Designing a nanobody against a bacterial polymerase nucleotidyl transferase domain-containing protein

Target sequence: MAKIIKEKFLINKIILFGSYAYGNPNNNSDIDICIITNDEKRKLEIIREIRKFVIPFLKAPLDLLVYKVEEFKNRAEIKSTIEYKIKNEGILL

Starting nanobody, numbered sequentially along the chain like the target: QVQLQESGGGLVQAGGSLRLSCAVSGSNFRILNSGWYRQAPGKQREFVASIDDDGETKYRDSVKGRFTISRDNAKNTVYLQMNSLKPEDTAVYYCNAFAIYPGGPLRLRSYWGQGTQVTVSS

Predicted starting complex, target first:
């Protein structure tokens, strides 16, 4: 999945977060993915393209966040944010 | 928060038909895609059909020509018309939707219904 997404888009980073990265996931746990993109496409266009690739393989609830590089960087500098936790504790894919 | 409620399952003889419904409720989101998946006992959940916000449809090869997905935007309801049913179609059928939320990051989440049992007897 991550390799296919990187081949189709100008992706800076793909980071797994949430219970699959730093918790104890169960059968009902979301798959939480953070995408950080250099892509000059609009975020909605990026999400639509990514969704087309994941629909046939969807096995668990998906939670996908899409940031531009500067947007993520600014939020990740603030210790109280989810972006800080994703940056420091997430699993780079 | 999006909630999905399936209905229309039941017992039917091979060659018969059923129509499943999935009512979508909630606020503050836009549905990008809706679909149906199914899971037989002891097997992994598998894709059946989808319809996107442009009305474009996709189907699993084994159901093409027999199943039709459609949407009624006025009722916020997605349908799966299942014709020429086979015993191999026996499964719990799950409605799925992808919802998009605006904000700092753009967020896509998928949601699932509770499932409705479809049983096709020979």

All structures and binding effects here are computed estimates that still need to be confirmed by experiment.

1. Is the S50K variant predicted to bind the target better than the starting design? No, it's a step backward. The binder's Ser50, in CDR2, only grazes target Ile55, and lysine finds no lasting partner. Binder Leu32 and Tyr37 also lose their hydrogen bonds with target Arg51 and Ile55, respectively, so the cost may come from unsettling nearby contacts.

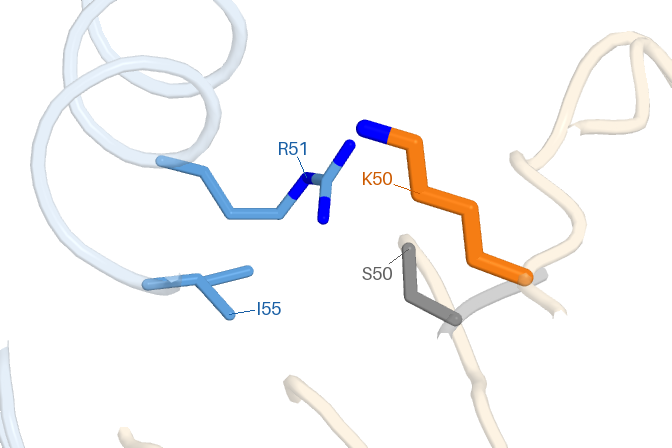
S50K near target Arg51 and Ile55, with the old side chain gray, the new one orange and target residues blue. Throughout, dashed lines are the polar contacts of just the one model drawn; the text goes by what most predictions agree on, which may be fewer bonds.

2. In what direction, if any, would F98N/L106I move predicted binding? Downward. In CDR3, Phe98 rests against target Arg51, Ile55 and Leu58, whereas the small, polar asparagine holds none of them. Ile106 keeps the backbone hydrogen bond with target Val66 but loses touch with Leu44. Giving up hydrophobic contact plausibly hurts, though this variant cannot divide the blame between its substitutions.

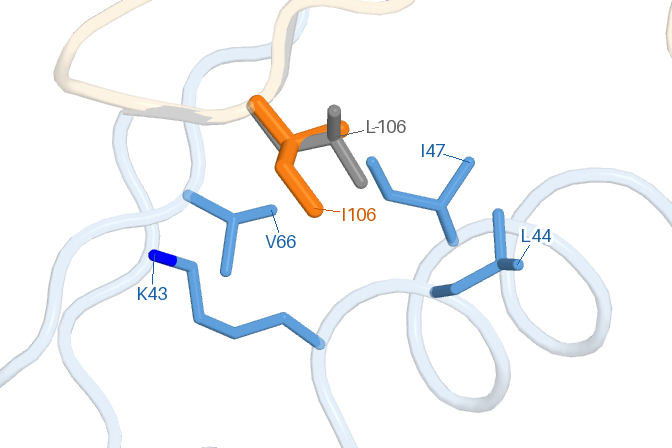
L106I beside target Lys43, Leu44, Ile47 and Val66.

3. Would R109T make the binder better? Probably not; it looks worse in the model. The binder's Arg109, in CDR3, forms a salt bridge with target Asp30 and lies against Asp63. Threonine hydrogen-bonds to Asp63 but gives up the bridge. A long, positive side chain seems to suit this acidic patch better than a short, neutral one.

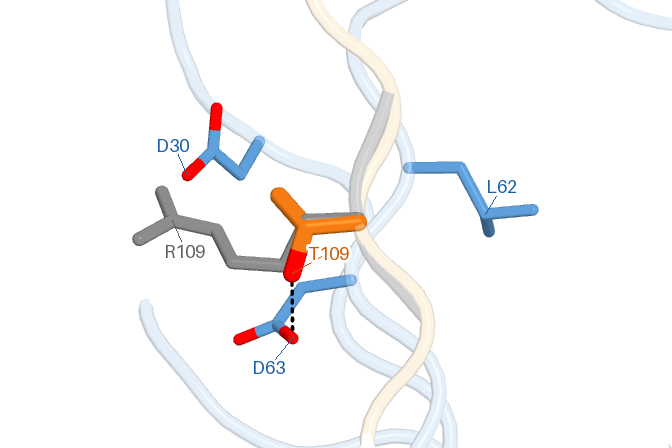
R109T with target Asp30, Leu62 and Asp63.

4. Does I100Y confer improved recognition of the target? No, predicted recognition worsens. Ile100, in CDR3, sits against Ile47 on a target helix, while tyrosine meets Leu44 instead. Binder Pro105 also slips off target Leu65. New contacts form elsewhere, but they apparently do not make up for losing the aliphatic fit against Ile47.

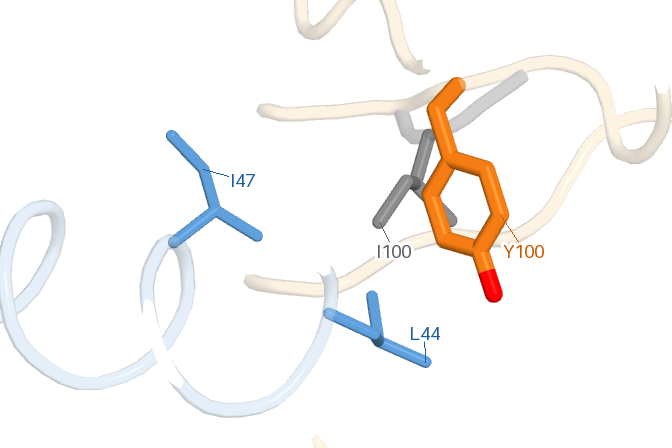
I100Y next to target Leu44 and Ile47.

5. Evaluate L106I on its own: better binder, worse binder, or equivalent? Worse binder, by prediction. Like leucine, isoleucine here touches target Lys43, Leu44 and Ile47 and keeps the backbone hydrogen bond with Val66. Neighboring Pro105 loses target Leu65, but the contacts otherwise explain little. Since this substitution hurts alone, the result of variant 2 cannot simply be pinned on F98N.

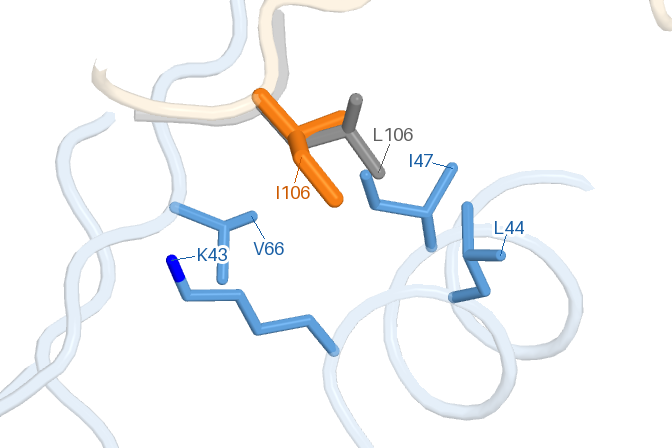
L106I among target Lys43, Leu44, Ile47 and Val66.

6. Does I100T make this nanobody a better binder? No, the model makes it a worse one. The smaller, more polar threonine lets go of target Ile47 and merely brushes Leu44. Binder Pro105 again loses target Leu65, and a new salt bridge from binder Glu56 to target Lys52 does not compensate. Both replacements for Ile100 have abandoned Ile47, which suggests that this hydrophobic contact matters.

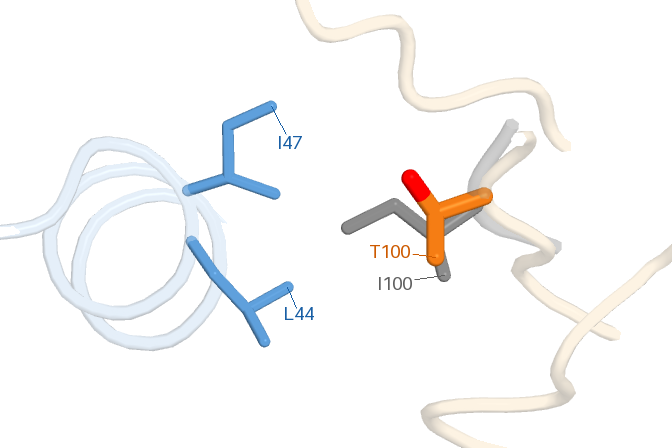
I100T near target Leu44 and Ile47.

7. Is the L108W variant an improvement over the running best, still the starting design? No, it's predicted to be a large step backward. Leu108, in CDR3, nestles between target Ile47 and Leu64 and pairs its backbone with Leu64. With tryptophan, the model cannot place the binder reliably, so the new contacts are unknown. The large ring may not fit a space that suits leucine.

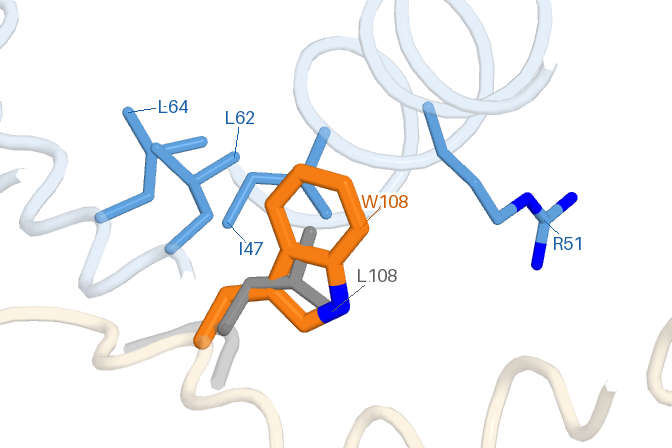
L108W with target Ile47, Arg51, Leu62 and Leu64.

8. Which way, if at all, would S34M move predicted binding? Upward. Neither serine nor methionine at this CDR1 position keeps in contact with the target, so the effect is presumably indirect. Binder Leu108 gains target Arg51 and binder Trp112 gains target Ala60. Binder Leu32 leaves Arg51, and binder Arg30 no longer sits near the like-charged target Arg48. Methionine may help the loops settle differently. This variant becomes the running best.

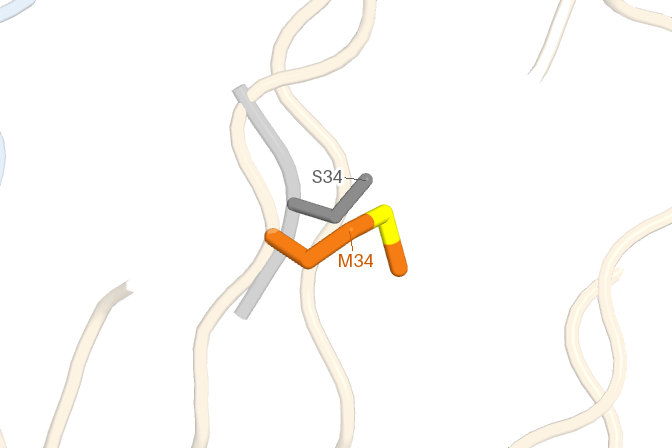
S34M, with no target residue close enough to be drawn.

9. Would S50K make the binder better now that Met34 is present? Probably not; predicted binding looks unchanged. Lysine now leans on target Ile55, which serine only skims. However, binder Phe98 loses Ile55, binder Phe47 loses target Pro56, and the salt bridge from binder Asp53 to target Arg48 breaks. Gains and losses may cancel. Lysine helps in neither background, and Ser50 stays.

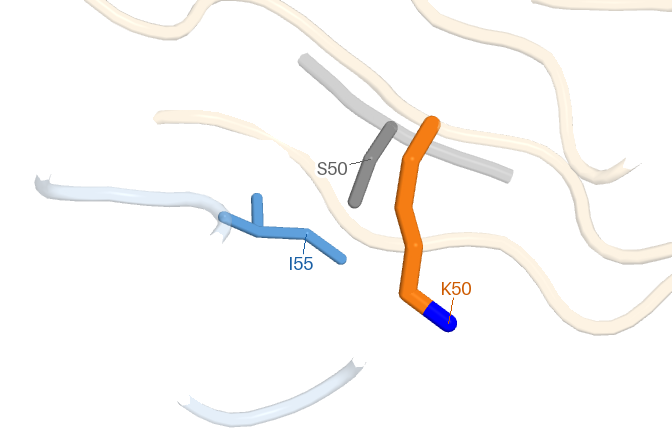
S50K beside target Ile55.

10. Does P105Y improve recognition of the target? No, recognition is predicted to worsen. Proline and tyrosine at this CDR3 position both lie against Leu65 and Tyr67 on a target strand, and binder Arg107 even gains some contact with target Asp63. The contacts do not explain the decline. One possibility is that proline's rigid ring helps shape the loop.

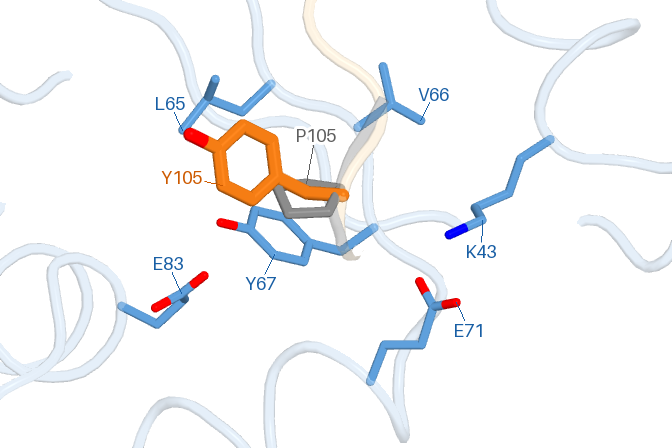
P105Y with target Leu65, Tyr67 and surrounding residues.

11. Evaluate F98M: better binder, worse binder, or equivalent? Better binder, according to the model. In the running best, Phe98 touches target Arg51, Val54, Ile55, Leu58 and Leu62 and makes a backbone hydrogen bond with Arg51. Methionine keeps only the packing against Arg51, Ile55 and Leu58, while binder Ser50 moves up against Ile55. A flexible side chain that is still hydrophobic, unlike asparagine, may fit this surface more comfortably. F98M joins S34M in the running best.

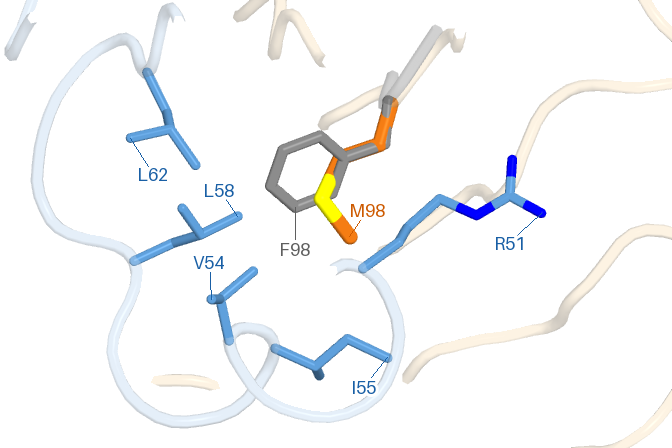
F98M facing target Arg51, Val54, Ile55, Leu58 and Leu62.

12. Does R107Y make this a better binder? No, a worse one by prediction. Arg107, in CDR3, forms a salt bridge with target Asp63 and lies along Leu65. Tyrosine touches both but carries no charge. Binder Arg109 picks up a bridge to Asp63, while binder Pro105 loses target Leu65. As at position 109, this acidic part of the target appears to prefer arginine.

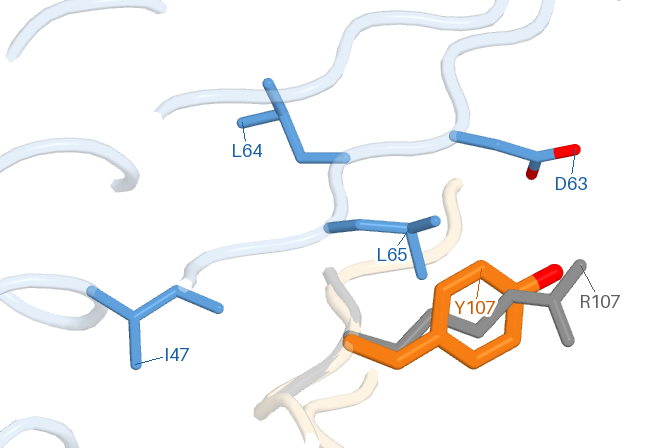
R107Y with target Ile47, Asp63, Leu64 and Leu65.

13. Is the N33D/L106T variant an improvement over the running best? Yes, a predicted improvement. In CDR1, Asp33 keeps asparagine's contact with target Arg51 and adds a salt bridge to it. Thr106 retains target Ile47 and the backbone hydrogen bond with Val66 but releases Lys43 and Leu44. Binder Met98 gains a backbone hydrogen bond with Arg51, and binder Leu108 loses side-chain contact with target Leu64. The new charge pair is an appealing explanation, but neither substitution is tested alone. Both are carried forward.

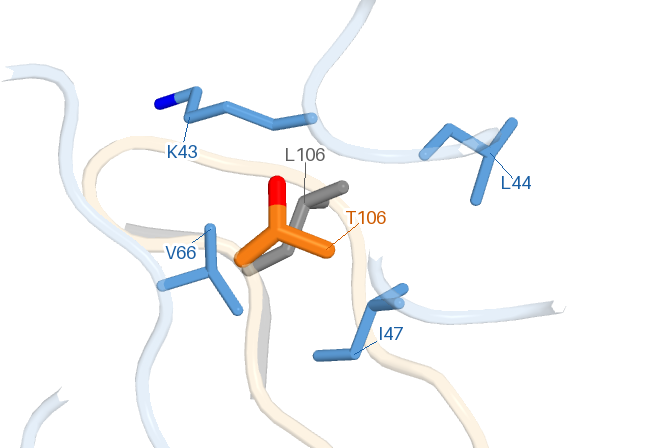
L106T beside target Lys43, Leu44, Ile47 and Val66.

14. In what direction, if any, would S110Y move predicted binding? Sharply downward. Ser110, in CDR3, hydrogen-bonds to the backbone of target Leu62 through both its own backbone and its hydroxyl. Tyrosine keeps the backbone pairing, loses the side-chain bond and spreads over target Leu58, Pro61 and Leu62. Framework Trp112 loses target Leu58 and Ala60, suggesting that the ring crowds it aside.

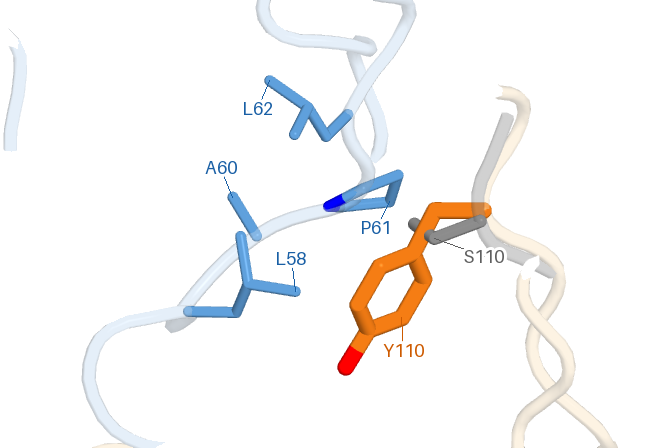
S110Y with target Leu58, Ala60, Pro61 and Leu62.

15. Would S110Q make the binder better? Probably not; it looks much worse in the model. Glutamine also reaches over target Leu58, Pro61 and Leu62, and it trades serine's hydrogen bonds with Leu62 for a bond to the backbone of Ala60. Binder Trp112 again loses Leu58 and Ala60. Polarity alone seems insufficient: the position probably needs a side chain short enough to bond to Leu62 and leave room for Trp112.

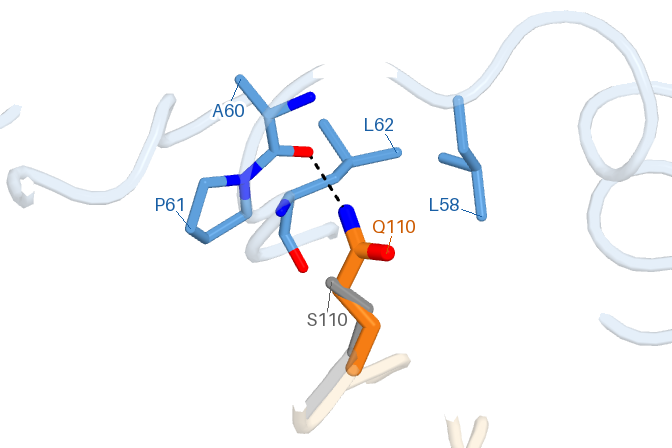
S110Q with target Leu58, Ala60, Pro61 and Leu62.

16. Does L108I confer improved recognition of the target? No, predicted recognition worsens greatly. Isoleucine keeps leucine's contacts with target Ile47 and Arg51 and its backbone pairing with Leu64, and it adds packing against Ile50 and Leu64. Binder Met98 shifts from target Ile55 to Val54. These contacts hardly account for so large a drop. Taken with the tryptophan result, it suggests a site sensitive to side-chain shape.

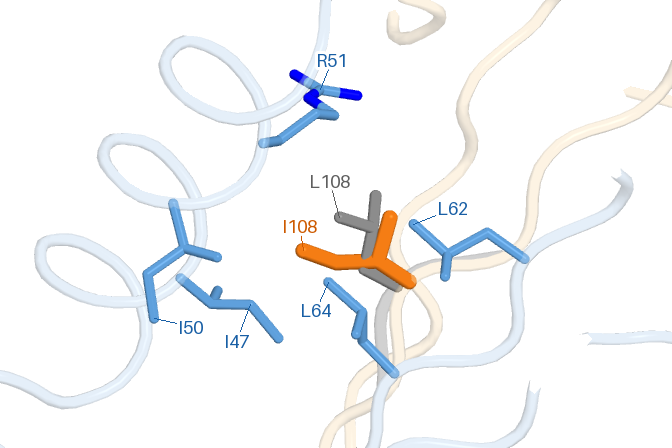
L108I among target Ile47, Ile50, Arg51, Leu62 and Leu64.

17. Evaluate G104A: better binder, worse binder, or equivalent? Equivalent, as predicted binding holds steady. Glycine and alanine at this CDR3 position both make only glancing contact with target Lys43 and Glu71. The added methyl group seems to find room but nothing useful to grip. The running best keeps Gly104.

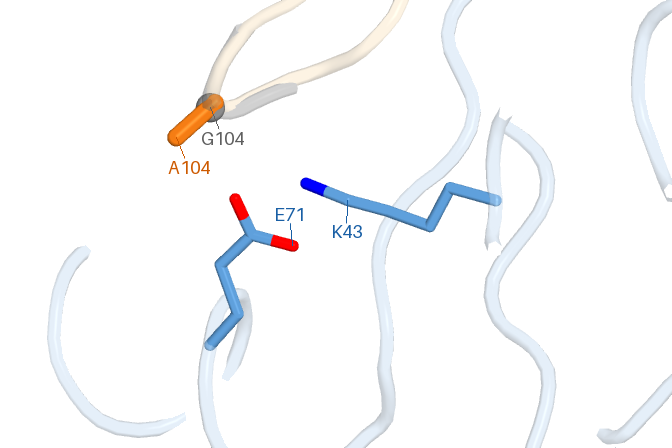
G104A near target Lys43 and Glu71.

18. Does D33S/I100L make this a better binder? No, it's predicted to be no different. Ser33 still touches target Arg51 but loses the salt bridge, and binder Asp53 forms one with Arg51 instead. Leu100 keeps isoleucine's contacts with target Ile47, Arg48 and Arg51 and adds Leu44. Asp53 may be standing in for Asp33 while leucine preserves the hydrophobic fit, although the two substitutions could also offset each other. Neither is kept.

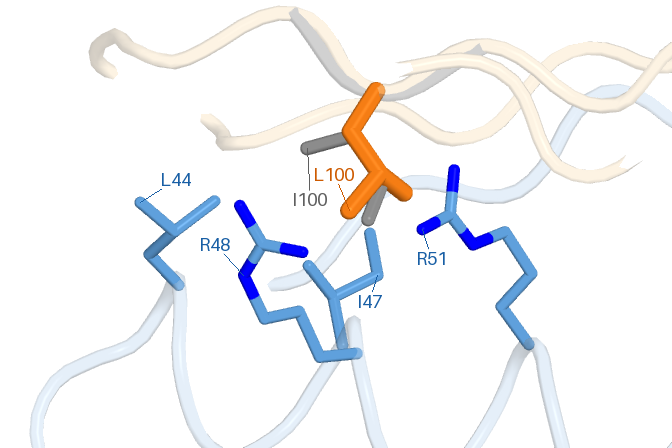
I100L beside target Leu44, Ile47, Arg48 and Arg51.

The best design overall is variant 13, which carries N33D/S34M/F98M/L106T. It is predicted to bind far better than the starting design, and its interface is modelled with confidence.

Final sequence: QVQLQESGGGLVQAGGSLRLSCAVSGSNFRILDMGWYRQAPGKQREFVASIDDDGETKYRDSVKGRFTISRDNAKNTVYLQMNSLKPEDTAVYYCNAMAIYPGGPTRLRSYWGQGTQVTVSS

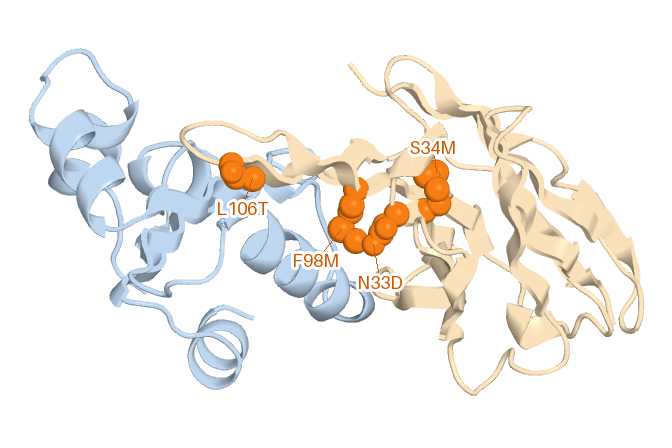
The whole final complex, with the target pale blue, the binder pale orange and side chains that differ from the start shown as orange spheres.

The predictions favor a binder whose CDR3 runs along the target's strand, with the backbones of binder residues 106, 108 and 110 paired to target Val66, Leu64 and Leu62. Along this stretch they favor proline at 105, arginines at 107 and 109 for target Asp63 and Asp30, leucine at 108, and a small serine at 110 that leaves space for Trp112.

Against the target's helical surface, they favor hydrophobic side chains of moderate size: methionine at binder position 98 for target Ile55 and Leu58, and isoleucine or perhaps leucine at 100 for target Ile47. Framework Tyr37 and Phe47 complete the contact around target Ile55. Methionine at binder position 34 seems to help indirectly. Aspartate at 33, facing target Arg51, and threonine at 106 are favored as a pair, though that particular salt bridge may be replaceable.

The predictions argue most strongly against enlarging binder Ser110 or reshaping Leu108. They also discourage removing the arginine at 107 or 109, pulling position 100 away from target Ile47, or placing tyrosine at 105, isoleucine at 106 or lysine at 50. Extra contacts alone are a poor guide, since this target appears to reward side chains that fit without displacing their neighbors.